Researcher: The site includes a phenylalanine at the very end of the target, an Actinoplanes protein of peptidase inhibitor family I36. Our binder is a nanobody.

Target: MRSKIRLRWLASPVVSLMCVAGIQAPAYAANDVVKCNLTPSGGPHCQTGTISPNSSGHWIRVYAVNVQYVAVRDSDTNVRVFYNAAGSVGPVAVYGLYGRYYASAARNGNSAGFVQICNYTDVHGEPCVVF

Starting nanobody: QVQLQESGGGLVQPGGSLRLSCAASGSISSFLANGWYRQAPGKQRELVAAIVTGGITFYADSVKGRFTISRDNAKNTVYLQMNSLKPEDTAVYYCTALDSYNLGKYWGQGTQVTVSS

The two are predicted to dock like this:
Amino acid sequence: MRSKIRLRWLASPVVSLMCVAGIQAPAYAANDVVKCNLTPSGGPHCQTGTISPNSSGHWIRVYAVNVQYVAVRDSDTNVRVFYNAAGSVGPVAVYGLYGRYYASAARNGNSAGFVQICNYTDVHGEPCVVF
Amino acid sequence: QVQLQESGGGLVQPGGSLRLSCAASGSISSFLANGWYRQAPGKQRELVAAIVTGGITFYADSVKGRFTISRDNAKNTVYLQMNSLKPEDTAVYYCTALDSYNLGKYWGQGTQVTVSS
Repeated sequence: MRSKIRLRWLASPVVSLMCVAGIQAPAYAANDVVKCNLTPSGGPHCQTGTISPNSSGHWIRVYAVNVQYVAVRDSDTNVRVFYNAAGSVGPVAVYGLYGRYYASAARNGNSAGFVQICNYTDVHGEPCVVF
Repeated sequence: QVQLQESGGGLVQPGGSLRLSCAASGSISSFLANGWYRQAPGKQRELVAAIVTGGITFYADSVKGRFTISRDNAKNTVYLQMNSLKPEDTAVYYCTALDSYNLGKYWGQGTQVTVSS
């Protein structure tokens, strides 16, 4: 039958059902940097908050300075996706990431250090590294 | 009280070289990290190069292969060797240090680098 079939009559109910079916905006990873500090007066370990990976490339960059070790773990599965015990590392990208992640680190003796992980670079590709 | 003093800036033609020095009033072996930032007029300050305990270095992509950061513990000095300079490298250059005790951050007063034909 002709275009007068009024596709409008079907669109309204179907659209309503799709809206009721839960309009969940895709979980876009916000650009984020999370850091934890280690100092002699603090505890022997630190843990960052969690971030999602870069939404396009599914990576997290890791930057650690003067730590005994750094690890990055999936916060839900506890799978370790990165480990380094050389004191300082990065910035280095870890790829293939689809969960939420945190970093943890141990203080290197009685000196300060820190860990930072990030999921973005700036418009010119500059690393997410500052101290 | 830690003080950092930059020197070695100046006017240079494109393709030229300069070496910046950053003298520290305290032992540089007590720093967790040393770095060079730069700020061009109307732009945000950006990290150019860093060197951390253990000798690991980091460079901004715009300077990689042209600039080299180093430390000389005996002279208590951090260097930035700048080769193949471009007009885009024109900025005030600041040295920085991060102490190994409380993550205190210190800045020099800056030195002007101007690259122009």

Where do they meet?

Modeller: Numbering runs sequentially along each chain. That terminal residue, Phe131, sits against the binder's Ala33, Ala50, Leu98 and Lys105, and its backbone hydrogen-bonds to Tyr37 and Lys105. The site extends across the target's Val65, Phe114 and Ala112. All structures and binding outcomes here are computed, not measured.

Researcher: Assess whether Ile56Thr with Phe58Met, in CDR2, damages binding.

Modeller: It does; predicted binding suffers. The smaller, polar threonine loses isoleucine's contact with target Ser88, while methionine keeps target Pro91 and adds Val129. Either edit could be responsible.

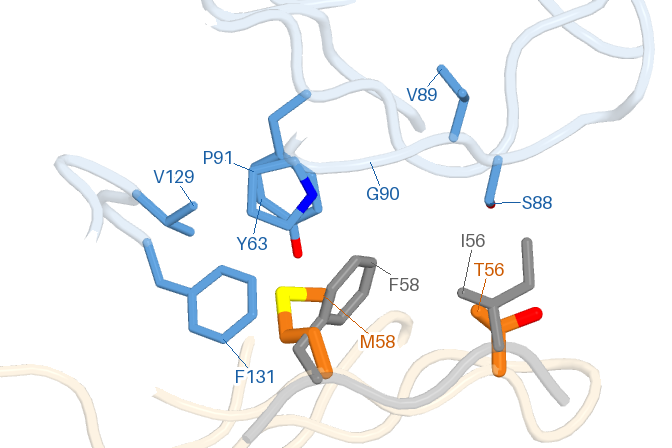
Ile56Thr and Phe58Met near target Ser88, Pro91 and Val129, with old side chains gray, new ones orange and the target blue. In every panel, a dashed line is a polar contact in that particular model; the description keeps to bonds found in a majority of the models.

Researcher: Is the mutant with Ala33Ile in CDR1 and Gly104Thr in CDR3 going to bind worse?

Modeller: No, better, by prediction, so it becomes the baseline. Alanine reaches only target Phe131, whereas isoleucine also meets Val65 and Phe114, plausibly filling a hydrophobic gap. Binder Tyr37 now rests against Phe131 too. Position 104 makes no stable contact either way, but the edits' contributions can't be separated.

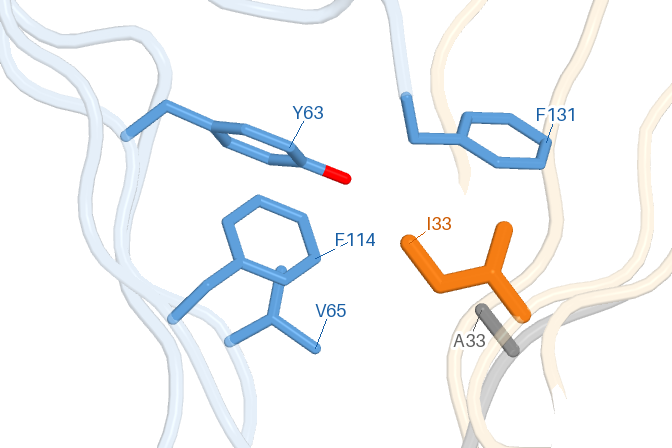
Ala33Ile beside target Val65, Phe114 and Phe131.

Researcher: Does Leu103Pro in CDR3 strengthen or weaken the complex?

Modeller: It greatly weakens the modelled complex. Leucine lies against target Asn37, Thr39 and Ala112; proline only grazes the first two. The binder shifts, and its Ile33 leaves Val65 and Phe131. Proline's short, rigid ring probably suits this spot poorly.

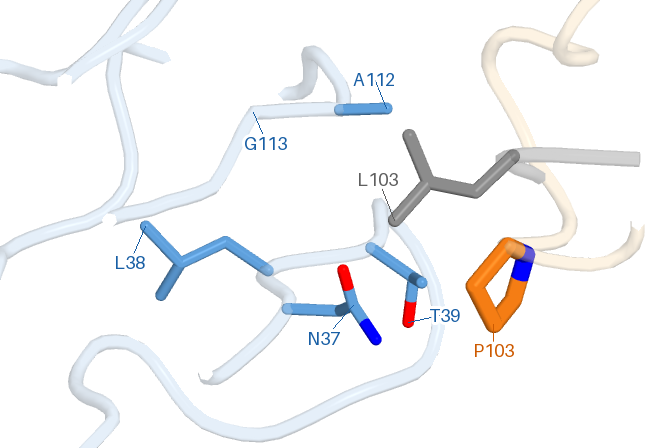
Leu103Pro beside target Asn37, Thr39 and Ala112.

Researcher: If we make Leu32Gln in CDR1 and Lys105Asp in CDR3, do we lose affinity?

Modeller: Yes, predicted affinity falls steeply, and no reliable pose emerges. Glutamine puts a polar group where leucine meets target Val65, Asn66 and Phe114. Aspartate reverses the charge beside Phe131, whose terminal carboxylate could repel it.

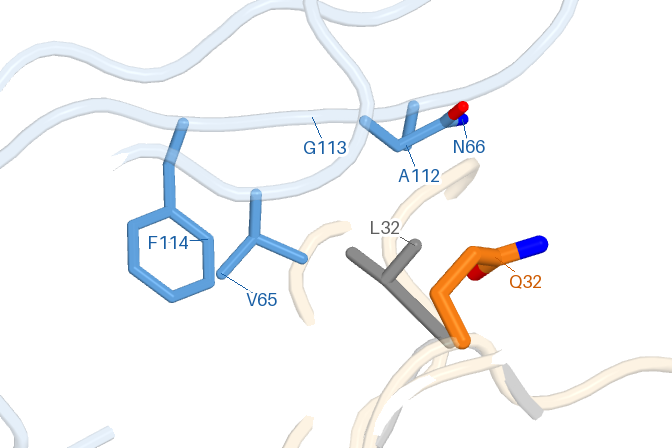
Leu32Gln overlaid on the earlier pose, near target Val65, Asn66 and Phe114.

Researcher: Could Ile33Phe with Leu103Trp give a tighter hold?

Modeller: No, a much looser one is predicted. Tryptophan adds target Gly113 and Phe114, but of isoleucine's three partners, Phe33 retains only Phe114. The pose moves, suggesting too much bulk.

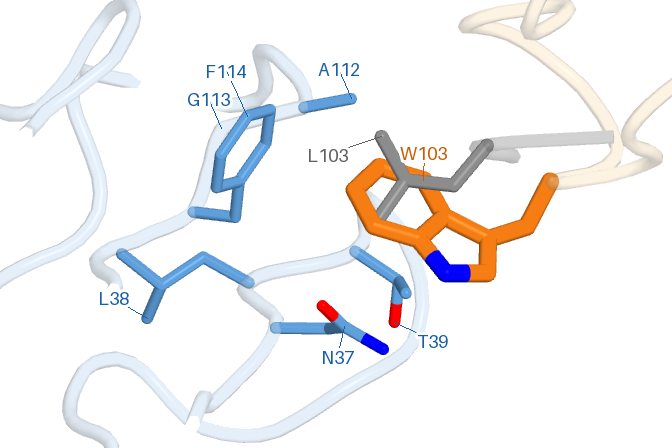
Leu103Trp beside target Asn37, Ala112 and Phe114.

Researcher: Assess whether Leu103Phe alone damages binding.

Modeller: It does; computed binding suffers badly. The ring keeps leucine's partners and adds target Gly113 and Phe114, but binder Leu98 loses Phe114. Extra contacts may come at a neighbor's expense.

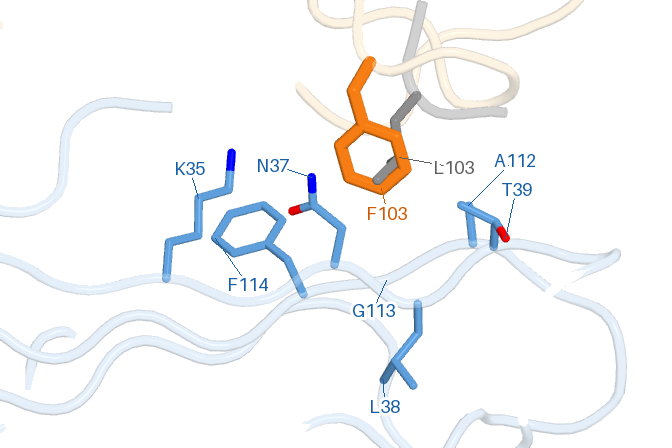
Leu103Phe beside target Asn37, Gly113 and Phe114.

Researcher: Is the Leu32Val mutant going to bind worse?

Modeller: No, it is expected to bind better and becomes the baseline. Valine keeps target Val65 and Asn66 but releases Phe114. Binder Leu103 gains Gly113 and Phe114, while Ile33 trades Phe114 for Tyr63. The shorter side chain seems to let these residues settle.

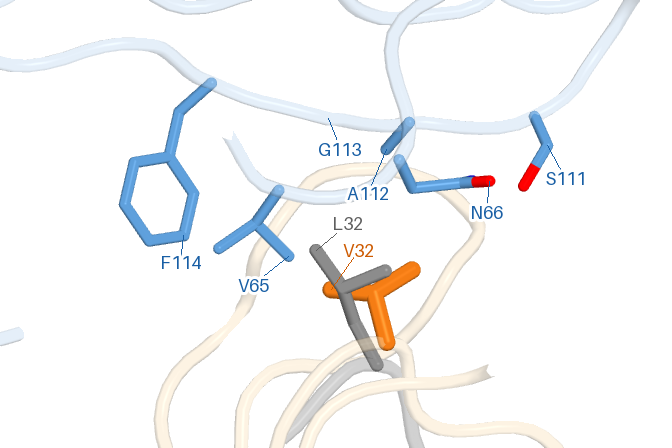
Leu32Val beside target Val65, Asn66 and Phe114.

Researcher: Does Ser100Thr with Asn102Pro, in CDR3, strengthen or weaken the complex?

Modeller: It weakens it sharply in the prediction, leaving no dependable pose. In the baseline, Ser100 forms a backbone-to-backbone hydrogen bond with target Ala112, and Asn102 brushes Thr39 and Ala112. Branching or proline could distort that loop.

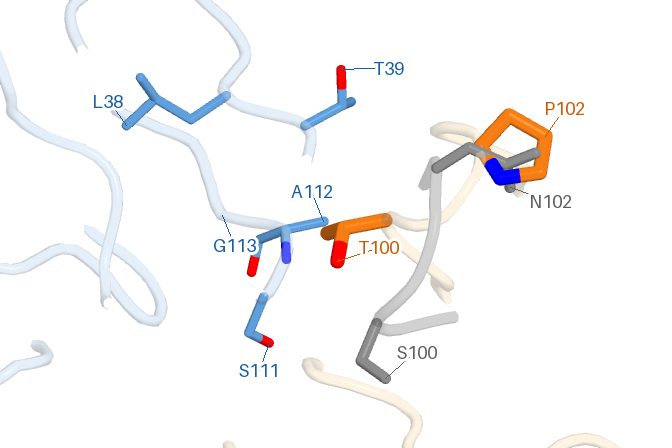
Ser100Thr and Asn102Pro overlaid on the earlier pose, near target Thr39 and Ala112.

Researcher: If we make Thr96Arg and Ser100Val in CDR3, do we lose affinity?

Modeller: Yes, predicted affinity plunges, and the binder's placement is uncertain. Long, charged arginine may not fit where threonine touches target Phe131, and valine adds branching beside the bond to Ala112.

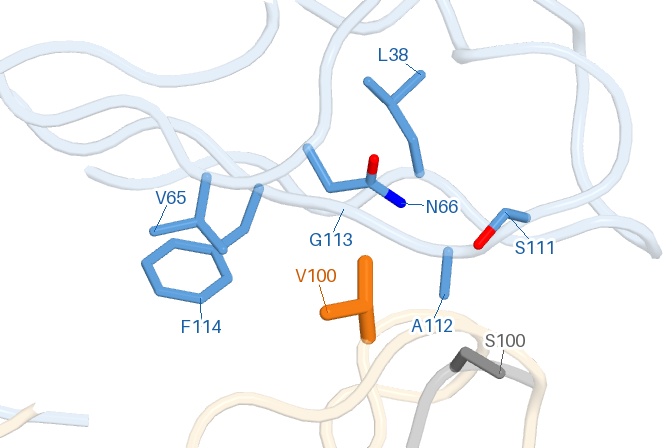
Ser100Val overlaid on the earlier pose, near target Ser111 and Ala112.

Researcher: Could Thr53Tyr in CDR2 with Asn102Tyr give a tighter hold?

Modeller: No, the modelled hold is far looser. Tyr53 loses threonine's faint contact with target Ser88, Tyr102 only skims Thr39, and binder Leu103 loses Gly113. Such small changes don't readily explain the drop.

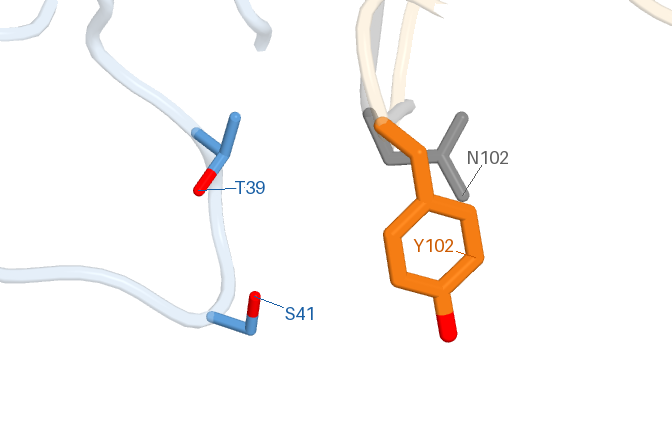
Asn102Tyr near target Thr39 and Ser41.

Researcher: Assess whether Gly35Trp in CDR1 damages binding.

Modeller: It does; predicted binding suffers heavily. Glycine hardly reaches target Phe131 and tryptophan presses against it, but binder Thr96 loses Phe131, Ile33 loses Tyr63 and Phe58 loses Val129. Glycine probably leaves room that the target's ring needs.

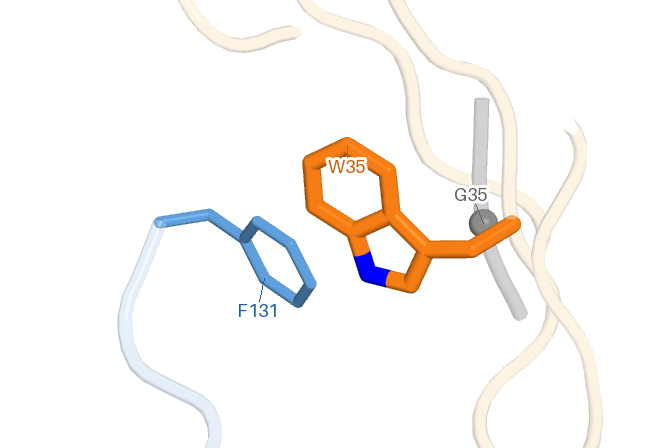
Gly35Trp beside target Phe131.

Researcher: Is the mutant with Thr96Leu and Asn102Asp going to bind worse?

Modeller: Yes, much worse, as modelled. Both positions keep their target partners, but binder Tyr37 loses its hydrogen bond to Phe131, Val32 loses Val65 and Ile33 loses Tyr63. Leucine may crowd Phe131, though the new charge could also matter.

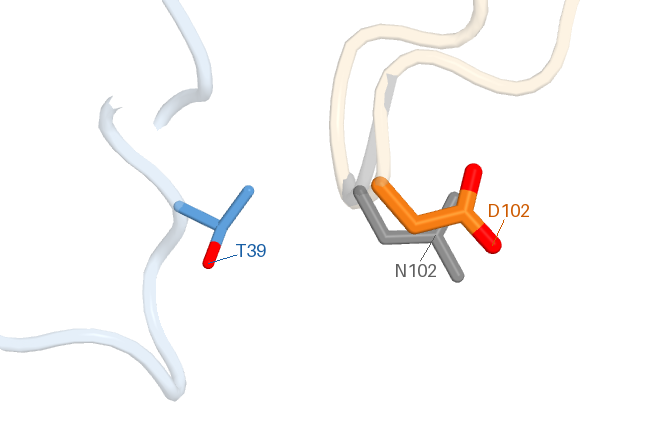
Asn102Asp near target Thr39.

Researcher: Does Ser100Thr with Leu103Val strengthen or weaken the complex?

Modeller: It severely weakens the predicted complex, with no trustworthy pose. Valine may be too short to span target Asn37, Ala112, Gly113 and Phe114 as leucine does, and threonine again adds branching near Ala112.

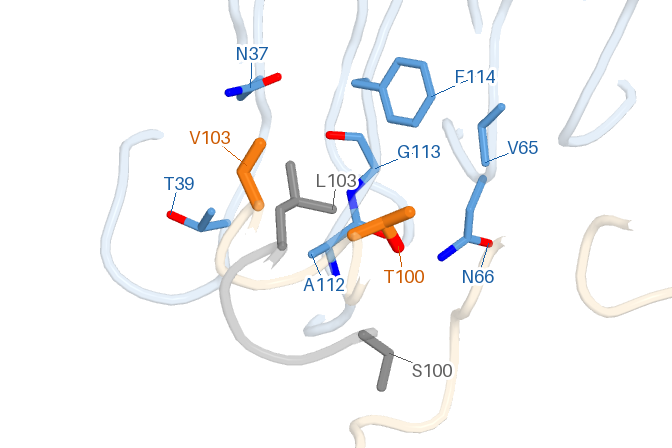
Ser100Thr and Leu103Val overlaid on the earlier pose, near target Asn37, Ala112 and Phe114.

Researcher: If we make Phe58Ile, do we lose affinity?

Modeller: Yes, computed affinity falls. Phenylalanine covers target Pro91, Glu126 and Val129. Isoleucine keeps only Val129 and picks up Tyr63, while binder Ile33 loses Tyr63 and Val65. A flat ring of phenylalanine's size seems to bridge this patch better.

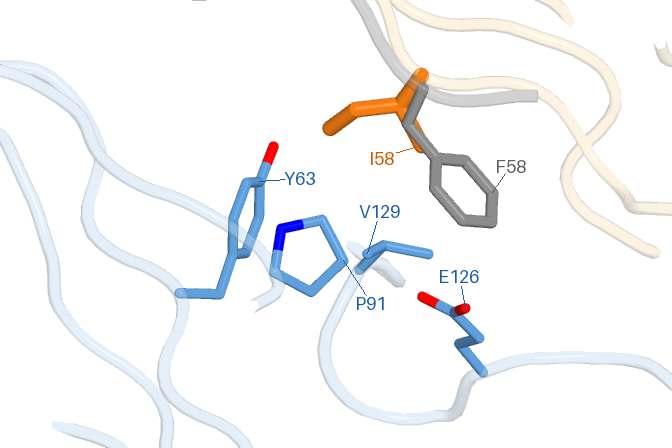
Phe58Ile among target Tyr63, Pro91, Glu126 and Val129.

Researcher: Could Leu103Lys give a tighter hold?

Modeller: No, a far looser hold is expected, with no credible pose. Lysine brings a charge to leucine's place against target Ala112, Gly113 and Phe114, where burying it is probably costly.

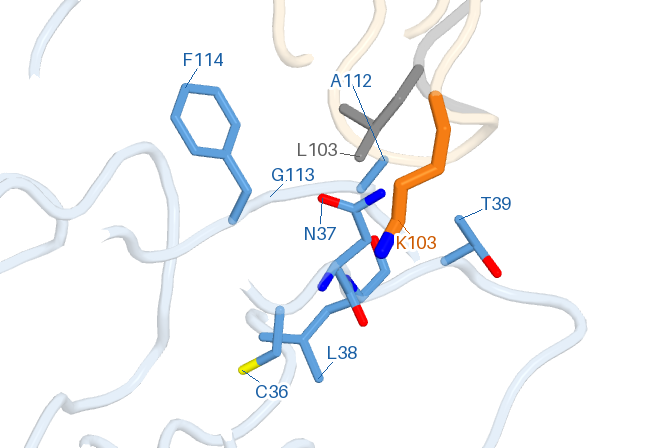
Leu103Lys overlaid on the earlier pose, near target Ala112, Gly113 and Phe114.

Researcher: Assess whether Ser100Met damages binding.

Modeller: It does; modelled binding suffers greatly. Methionine reaches target Asn37 and Phe114, but the backbone bond to Ala112 disappears. The binder shifts, pulling Val32 off Val65 and Asn66. The long side chain apparently needs a different pose.

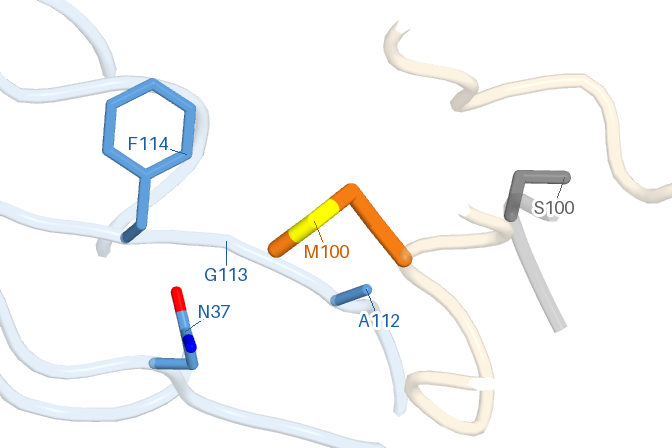
Ser100Met near target Asn37, Ala112 and Phe114, with the old binder overlaid on the new pose.

Researcher: Is the mutant with Val52Lys and Phe58Trp, in CDR2, going to bind worse?

Modeller: Yes, far worse by prediction, and its position is unresolved. Lysine replaces a hydrophobic contact with target Val65, and tryptophan may overfill the patch between Pro91 and Val129. Neither edit is isolated.

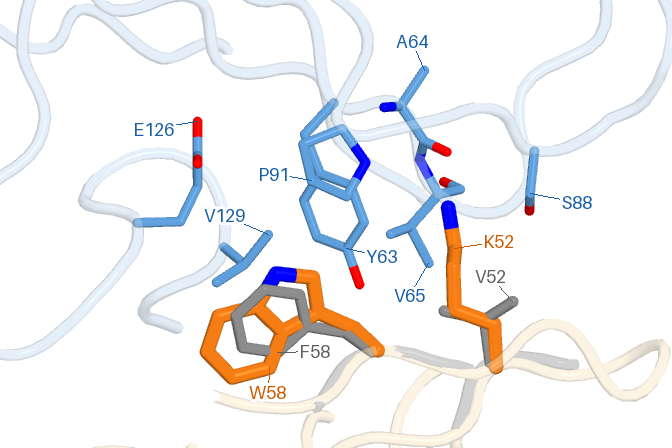
Val52Lys and Phe58Trp overlaid on the earlier pose, near target Val65, Pro91 and Val129.

Researcher: Does Ser100Asn strengthen or weaken the complex?

Modeller: Neither, in the prediction, so the baseline stays. Asparagine preserves the backbone bond to target Ala112. Like serine, it is small, polar and unbranched at its first side-chain carbon, which may preserve the loop's shape.

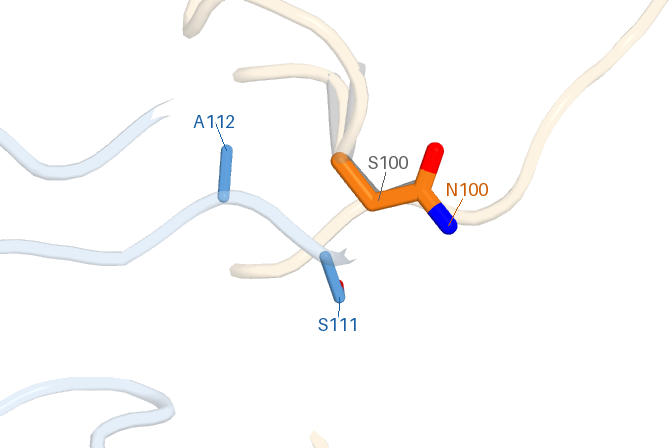
Ser100Asn beside target Ser111 and Ala112.

Researcher: Which design comes out best?

Modeller: The one carrying Leu32Val, Ala33Ile and Gly104Thr. It has a confidently modelled interface and is predicted to bind far better than the starting nanobody.

Final nanobody: QVQLQESGGGLVQPGGSLRLSCAASGSISSFVINGWYRQAPGKQRELVAAIVTGGITFYADSVKGRFTISRDNAKNTVYLQMNSLKPEDTAVYYCTALDSYNLTKYWGQGTQVTVSS

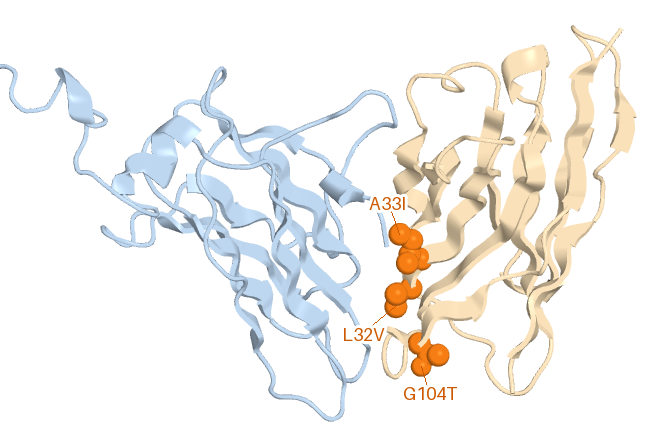
The final complex, with the target pale blue, the binder pale orange and the changed side chains as orange spheres.

Researcher: So what does this target want from a binder?

Modeller: The predictions favor enclosing target Phe131 with the binder's Ile33, Tyr37, Thr96, Leu98 and Lys105, keeping the hydrogen bonds from Tyr37 and Lys105 and leaving room with Gly35. Around target Val65, they favor modest hydrophobic side chains, with valine at binder positions 32 and 52. Phenylalanine at 58 suits target Pro91 and Val129. In CDR3, they favor serine or asparagine at 100, retaining the backbone bond to target Ala112, and leucine at 103 against Phe114.

They disfavor aromatic bulk at binder positions 35 and 103, proline or lysine at 103, and methionine at 100. Branching at 100 and new charges beside Phe131 also look risky, though that evidence comes only from paired edits.